# Reshaping a minibinder against a phytanoyl-CoA dioxygenase family protein

A tryptophan on a loop, with a histidine and a phenylalanine nearby, gave this site its most recognizable feature. The target was a phytanoyl-CoA dioxygenase family protein from Actinomycetes, and the binder was a helical miniprotein of 67 residues. All structures and outcomes described here came from computation, and none from experiment.

Target sequence: MRLTDEEITSYRERGYLLRSAVLSEEEIRLLRTAVPDLITHNTQATLTNKGNGEVRLVFGPHQASEAYANVMRLPRVLEPARQLLGGDVYAHQTKVTLNTRAGGEGWVWHQDYAFWRSRDRVPGPDILSAAVFLDDVTHVNGPLFIVPGSHRGGLLETQDGVLDRERISEVCEVNGIDVPTGPAGSVLYFHGSAIHGSPGNISPFDRRILYITYNAVTNAPEPFADMPPDYVAATDHSALNTVDDSALLAATA

Starting binder: MVEELRKIADDYGQELLKYLLNRFLKNPTSKSLQEYFFEIYFHLDDKELFKKIKKLAKEIAKEAAKK

Backbone model:
């Protein structure tokens, strides 16, 4: 279902938009069940927690799983990204993050576009992520914290890799902190320059999220020497076309 | 110093971390150092290893600046 003008306006003002019930329980179960295989087939593309050795991130699920390749092309997921970016889009990057129950570590405050501009040479900040909730996301299991409107303020400076603590405090005080929550199957769209992070997860409930980073075809970087791995920064900038709306479940028939 | 950083990246076994190191080493300026730190701070969940990487990379950038 396409976004309304009100939804588009809200995204532009706040830097994010949450849609509930985009994927069915059955579709989410399919995606969730595939996560262990993504990890075992992509060990070079994973990050782990030091404390318990568990995987906290796996890059490139769309290259390793037909289901994950299909989900990023579902009309329900892809069409909103096209509307928000104003045209054809390609998948710049996909990843699954795991904020594991009973001790998973969160992610510090950051802006994704800082990585995509510096590492991947994405020319403009109008690039976004669709975060597909593979588990229920609640206030207790490591939800995303987003600073509404912060996408308009440009990239914050770092000192030895850390965002300026005082500057973060100032922006949070002025803009507030939103905590988008929702059941599995919700999709959170957020702007590449939105300041966000997540706390650690001491609850008994896992929190897994698939991020699909869509970029406008017109915002694709020029080729350069020493490109990052393809699963980090896609070299195929061809416009995505939709698959059939039943594609996830049809593959299991 | 370079050799020790390469071993750290190799032992960790993550392709992105190897890529980031190679990119920094090709042009080890104060700017590229800060970009490298931003990436590894965010991605590396190992505070002690990060301290070691920072120390080695800062020395490499300092030596390069003398040229």
């Amino acid at each position: 279902m396409r976004l309304t003008d009100e939804e588009i306006t809200s995204y532009r003002e706040r830097g994010y938009l949450l849609r509930s019930a985009v994927l069915s329980e059955e579709e989410i179960r399919l995606l969730r069940t595939a996560v262990p295989d993504l990890i075992t087939h992509n060990t070079q593309a994973t990050l782990t927690n030091k404390g318990n050795g568990e995987v906290r991130l796996v890059f490139g699920p769309h290259q390793a799983s037909e289901a994950y390749a299909n989900v990023m092309r579902l009309p329900r997921v892809l069409e909103p990204a096209r509307q928000l970016l104003g045209g054809d889009v390609y998948a710049h990057q996909t990843k699954v993050t795991l904020n594991t129950r009973a001790g998973g570590e969160g992610w510090v405050w950051h802006q994704d576009y800082a990585f995509w501009r510096s590492r991947d040479r994405v020319p403009g900040p109008d690039i976004l992520s669709a975060a597909v909730f593979l588990d229920d996301v609640t206030h207790v299991n490591g939800p995303l914290f987003i600073v509404p409107g912060s996408h308009r303020g440009g990239l914050l400076e770092t000192q030895d890799g850390v965002l300026d603590r005082e500057r973060i405090s100032e922006v949070c005080e002025v803009n507030g902190i939103d905590v988008p929550t929702g059941p599995a199957g919700s999709v959170l769209y957020f702007h590449g320059s939105a300041i966000h992070g997540s706390p650690g997860n001491i609850s008994p409930f896992d929190r897994r999220i698939l991020y699909i980073t869509y970029n406008a075809v017109t915002n694709a970087p020029e080729p350069f020497a020493d490109m990052p791995p393809d699963y980090v920064a896609a070299t195929d900038h061809s416009a995505l076309n939709t698959v059939d709306d039943s594609a996830l479940l049809a593959a299991t028939a | 110093m370079v050799e020790e950083l390469r071993k750290i990246a190799d032992d960790y076994g993550q392709e992105l971390l190897k890529y980031l190191l190679n990119r920094f080493l090709k042009n080890p300026t104060s700017k590229s150092l800060q970009e490298y730190f931003f990436e590894i701070y965010f991605h590396l969940d190992d505070k002690e290893l990060f301290k070691k990487i920072k120390k080695l990379a800062k020395e490499i950038a300092k030596e390069a600046a003398k040229k």

Each variant was built on, and compared with, the best design up to that point, called the baseline. Mutations always refer to the binder.

## His43→Leu and Asp46→Leu

Predicted affinity fell sharply with this pair, and the baseline stayed. His43, on binder helix 3, had rested against target Leu47, while Asp46, in the following loop, had formed a salt bridge with target Lys50. The variant could not be placed reliably on the target. Leucine cannot pair with a charge, which may have mattered, but neither mutation was tested alone.

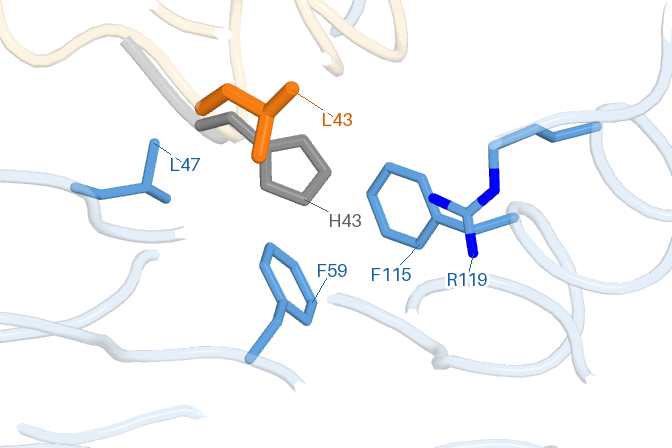
His43→Leu near target Leu47, Phe59, Phe115 and Arg119, with the old side chain gray, the new one orange and target residues blue. Here and below, any dashes link polar atoms that lie close in one sampled model; the text goes by what most predictions agree on, which may be fewer bonds.

## Gln14→Asn and Phe37→Ile

This variant scored about level with the baseline and was not kept. Gln14, in a binder loop, had leaned on target Leu47; the shorter asparagine hydrogen-bonded to the backbone of target Thr46 instead. On helix 3, isoleucine preserved phenylalanine's contact with target Asp160, suggesting that a ring was unnecessary there.

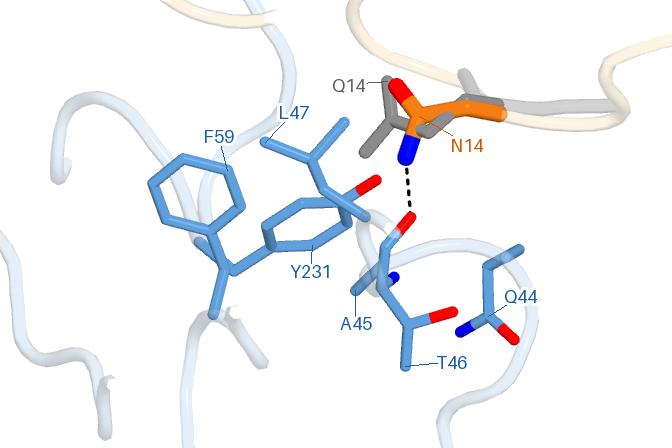
Gln14→Asn beside target Gln44, Thr46 and Leu47.

## Tyr41→Met

Methionine at this helix 3 position underperformed in silico and was dropped. Tyrosine had covered target Val108, Gly161 and Val162, whereas methionine found no lasting contact. The pose shifted, and binder Glu15 and Tyr19 lost their hydrogen bonds to the target. Being hydrophobic was evidently not enough to hold this patch.

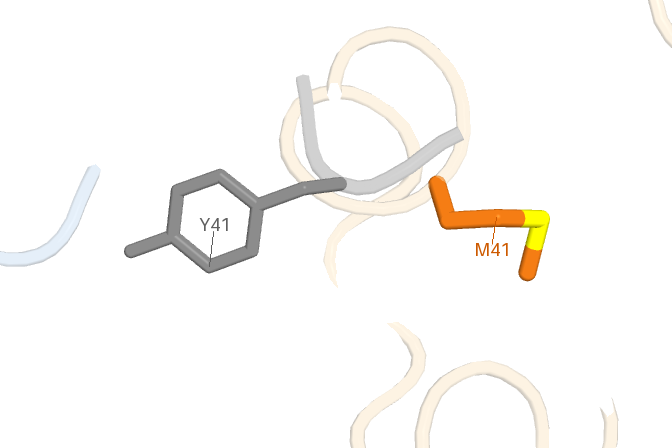
Tyr41→Met, with the old binder laid onto the new pose and no target residue near enough to draw.

## Phe37→His and Tyr41→Gln

Together these left predicted affinity essentially unchanged, so the baseline stood. His37 gave up target Asp160 and only grazed Gly161. Gln41 lost target Val108 but, unlike methionine, stayed against Gly161 and Val162, so continued contact with that loop may have mattered more than aromaticity. Binder Lys54 also replaced Lys58 as the salt-bridge partner of target Asp160.

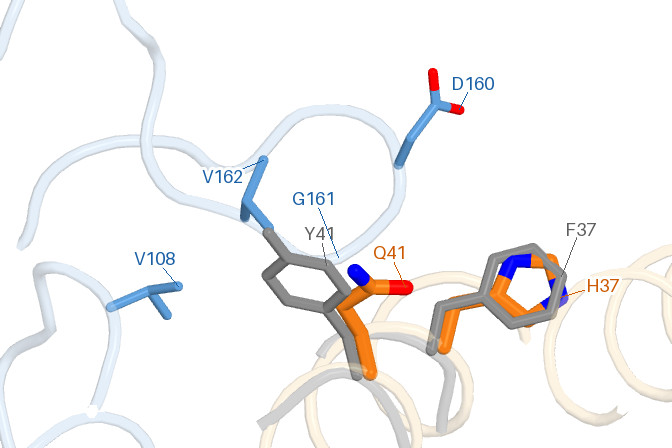
Tyr41→Gln and Phe37→His with target Val108, Asp160, Gly161 and Val162.

## Tyr19→Phe

The calculation was indifferent to this mutation, which was not carried forward. On helix 2, phenylalanine still lay along the target loop from Asp226 to Pro229, though it lost the contact with Arg119 and the hydrogen bond to the Asp226 backbone. Binder Arg23 picked up a bond to that backbone. The ring therefore seemed more useful than the hydroxyl.

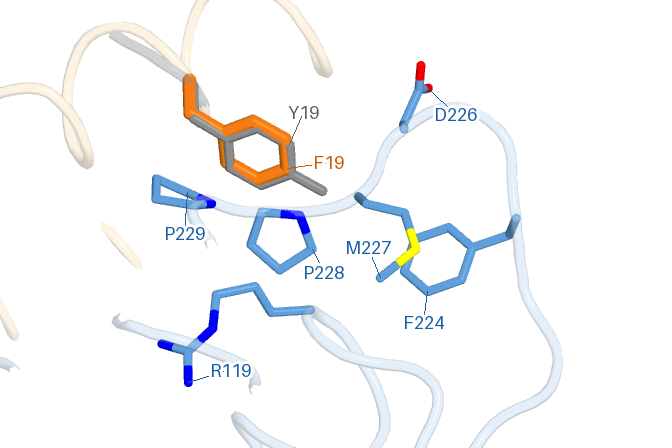
Tyr19→Phe with target Arg119 and the loop from Asp226 to Pro229.

## Glu15→Lys, Arg23→Tyr and Tyr41→Trp

The calculation strongly disfavored this trio, and it was discarded. Glu15, on helix 2, had touched target Pro229 and hydrogen-bonded to Tyr231. Arg23, on the same helix, had bonded to the backbone of target Ser118 and Arg119, and Tyr41 had covered the target's two valines. With a charge reversed and two bulky rings introduced, no dependable pose emerged, and the cause could not be narrowed to one mutation.

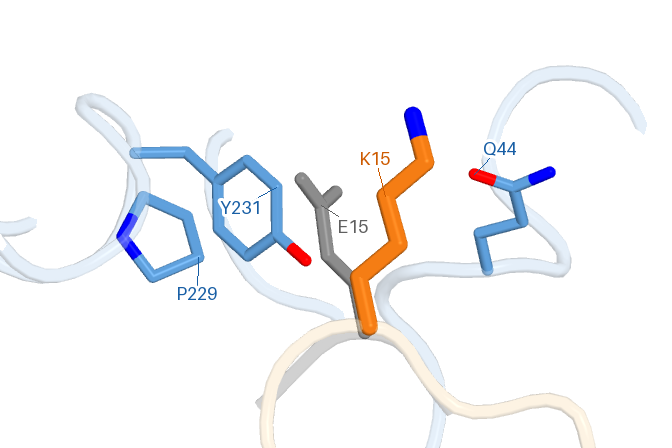
Glu15→Lys near target Gln44, Pro229 and Tyr231, with the variant laid onto the earlier pose.

## Tyr19→Ser, Arg23→Gln and Glu35→His

Predicted affinity dropped, and the baseline was retained. Ser19 kept no consistent hold on the target loop that tyrosine had covered. Gln23 lost arginine's backbone hydrogen bonds and merely brushed target Met227 and Pro229. On helix 3, His35 did hydrogen-bond to target Ser118, which glutamate had hardly reached, but the binder adopted a different pose. Weakening both helix 2 anchors plausibly outweighed that gain.

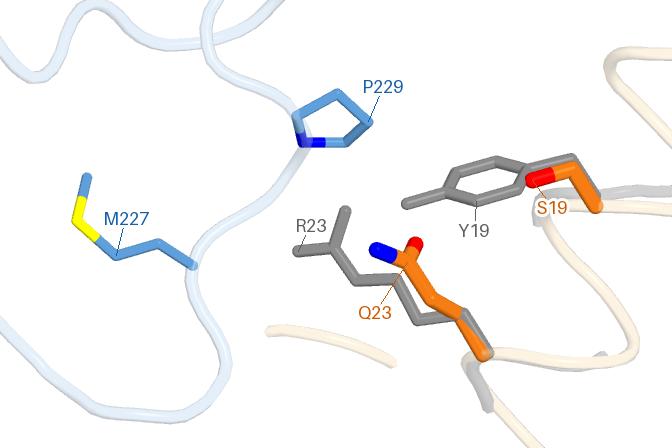
Tyr19→Ser and Arg23→Gln near target Met227 and Pro229, with the old binder laid onto the new pose.

## Glu39→Arg

This charge reversal on helix 3 was disfavored by the calculation and set aside. Glutamate had lain against target Phe115 and formed a salt bridge with Arg119. Arginine kept the Phe115 contact and reached Gly161, but the bridge vanished and the pose moved. Target Arg119 probably called for an opposite charge here.

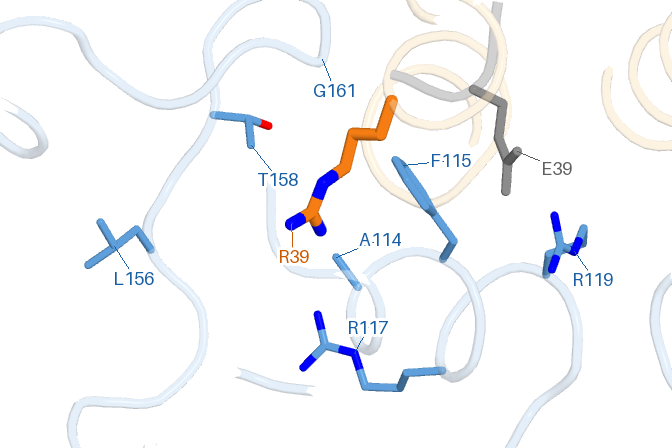
Glu39→Arg with target Phe115, Arg119 and Gly161.

## Gln14→Met, Arg23→His and Phe42→Ser

This variant underperformed badly in silico and went no further. Phe42, on helix 3, had nestled against target Trp107, His110 and Phe115, a surface that serine is too small to fill. The other mutations replaced the binder's contact with target Leu47 and the arginine that bonded to the target backbone. No trustworthy pose was found, so the ring's loss remained only a plausible cause.

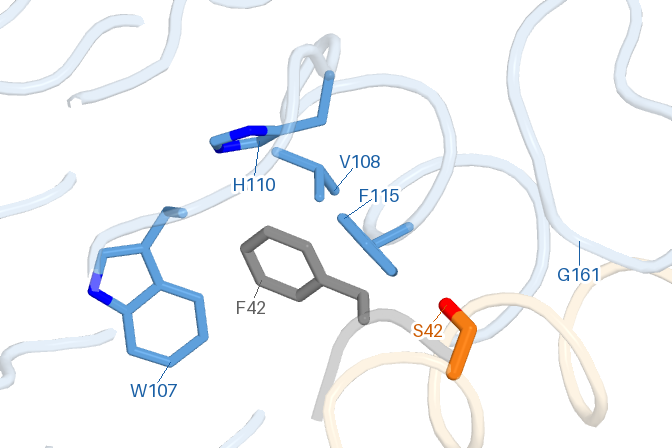
Phe42→Ser near target Trp107, His110 and Phe115, with the variant laid onto the earlier pose.

## Gln14→Gly and Glu15→Phe

These neighboring mutations lowered predicted affinity and were not adopted. Gly14 had no side chain to reach target Leu47 and only skimmed Gln44. Phe15 could not reproduce glutamate's hydrogen bond to target Tyr231, and it lost Pro229 as well. An aromatic ring near a tyrosine did not guarantee close packing.

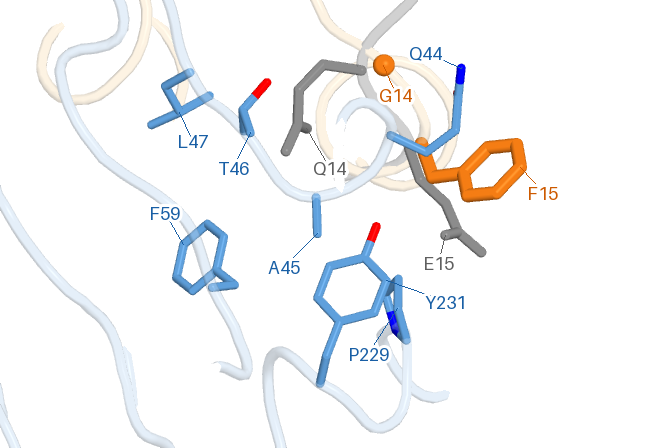
Glu15→Phe and Gln14→Gly with target Gln44, Leu47, Pro229 and Tyr231.

## Lys58→Val

Predicted affinity held roughly steady, leaving the baseline in place. Lysine on helix 4 had formed a salt bridge with target Asp160, while valine made no persistent contact. That bridge apparently contributed little, as is common for charge pairs exposed to water.

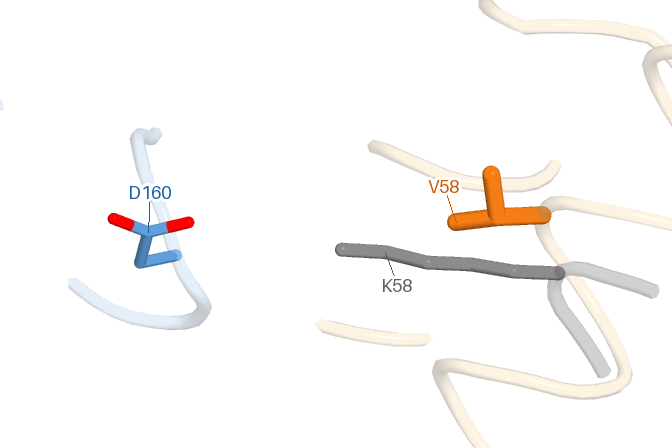
Lys58→Val near target Asp160.

## Glu35→Tyr, Phe38→Met and Glu39→Asp

This helix 3 combination outperformed the baseline in silico and replaced it. Tyr35 settled against target Ser118, turning a marginal contact into a real one. Met38 occupied the same space as phenylalanine, among target Ala114, Phe115, Thr158 and Gly161, and Asp39 preserved both the Phe115 contact and the Arg119 salt bridge.

Elsewhere, the backbone of binder Gly13 and Glu15 gained hydrogen bonds to target Gln44, while binder Gln34 lost its bonds to target Asp160. The gain could not be assigned to any single mutation.

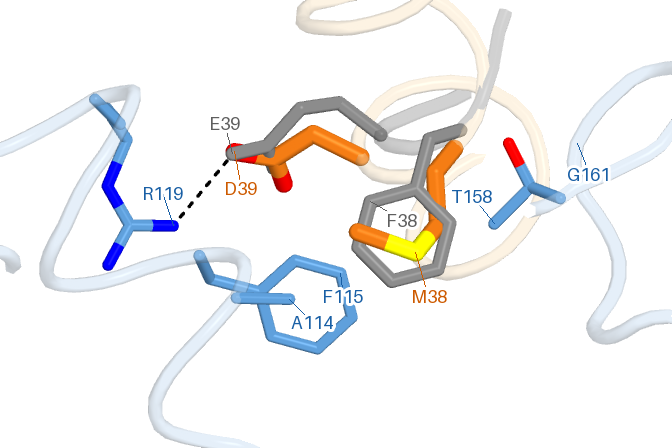
Phe38→Met and Glu39→Asp with target Ala114, Phe115, Arg119, Thr158 and Gly161.

## Leu16→Glu, Phe42→Leu and Lys54→Arg

Against the new baseline, predicted affinity fell, so these mutations were left behind. Leu16, on helix 2, had touched target Phe59; glutamate lay against Leu47 instead, and the nearby backbone bonds to target Gln44 disappeared. Leu42 kept phenylalanine's three partners. Arg54, on helix 4, kept lysine's salt bridge with target Asp160 and added backbone hydrogen bonds. Placing a charge on a hydrophobic surface was a likely cost, although the smaller side chain at 42 could also have hurt.

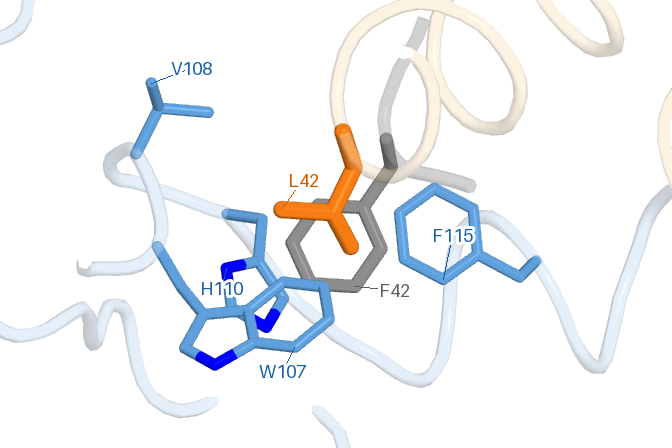
Phe42→Leu with target Trp107, Val108, His110 and Phe115.

## Gln34→Glu

Predicted affinity rose with this single helix 3 mutation, and the variant became the baseline. Glutamine had by then been only just in reach of target Thr158. Glutamate hydrogen-bonded to that threonine and to the backbone of target Gln159, Asp160 and Gly161. A carboxylate readily accepts bonds from a loop's backbone NH groups, which probably outweighed repulsion from the Asp160 side chain. Judging by charge alone would have been misleading.

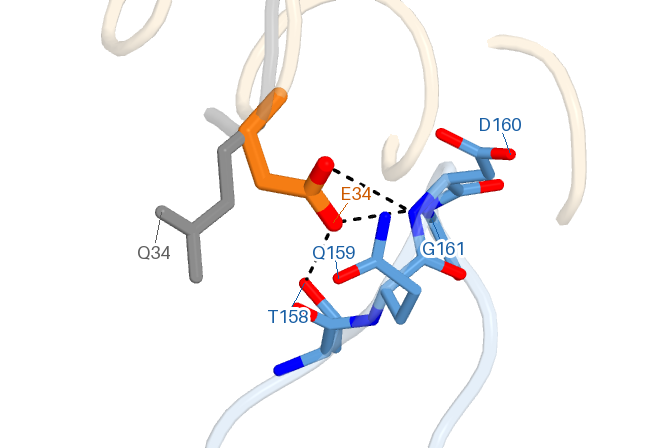
Gln34→Glu against target Thr158, Gln159, Asp160 and Gly161.

## Phe37→Leu and His43→Tyr

The calculation favored this pair, and both mutations were carried forward. Leu37 maintained the contact with target Asp160. Tyr43 kept histidine's contact with target Leu47, extended to Phe59 and hydrogen-bonded to Arg119. A longer ring with a polar tip suited that mixed surface, making tyrosine the likelier contributor, though it was never tested alone.

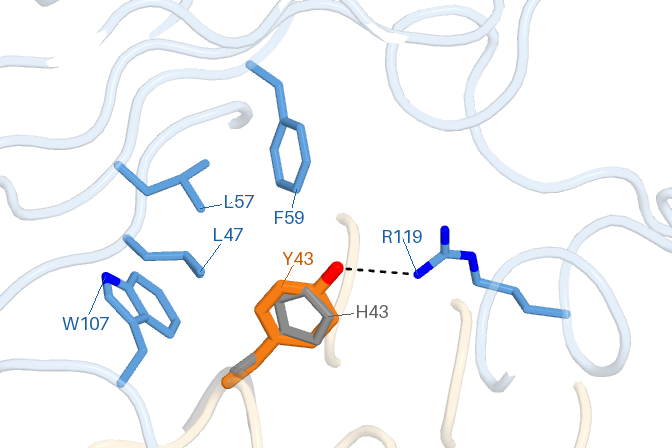
His43→Tyr with target Leu47, Phe59 and Arg119.

## The final design

That last variant was the best overall, carrying Gln34→Glu, Glu35→Tyr, Phe37→Leu, Phe38→Met, Glu39→Asp and His43→Tyr, all on helix 3. It far outperformed the starting binder in silico, and its interface was predicted with confidence.

Final binder: MVEELRKIADDYGQELLKYLLNRFLKNPTSKSLEYYLMDIYFYLDDKELFKKIKKLAKEIAKEAAKK

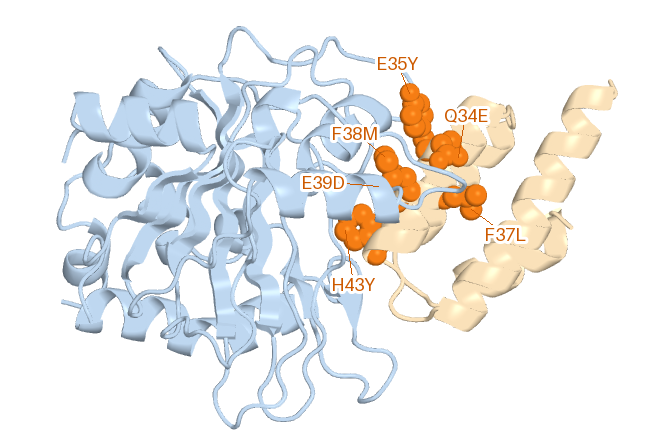
The whole final complex, with the target pale blue, the binder pale orange and the side chains that differ from the start as orange spheres.

## What this target wanted from a binder

On binder helix 3, the predictions favored glutamate at 34 for the target's Thr158–Gly161 loop and an acid at 39 for target Arg119. The best design surrounded target Phe115 with hydrophobic Met38 and Phe42, the latter also meeting Trp107. It placed Tyr35 on target Ser118, Tyr41 on the two valines, and Tyr43 between target Leu47, Phe59 and Arg119.

On binder helix 2, the predictions favored keeping Glu15 for target Tyr231, Leu16 for Phe59, an aromatic ring at 19 for the Asp226–Pro229 loop, and Arg23 for backbone hydrogen bonds. Much of this evidence came from combined mutations. Binder positions 37 and 58 appeared tolerant.

Arginine at 39 and methionine at 41 were each disfavored alone. More tentatively, the predictions argued against shrinking binder residues 19 or 42, putting a charge at 16, or removing the acids at 15 and 46.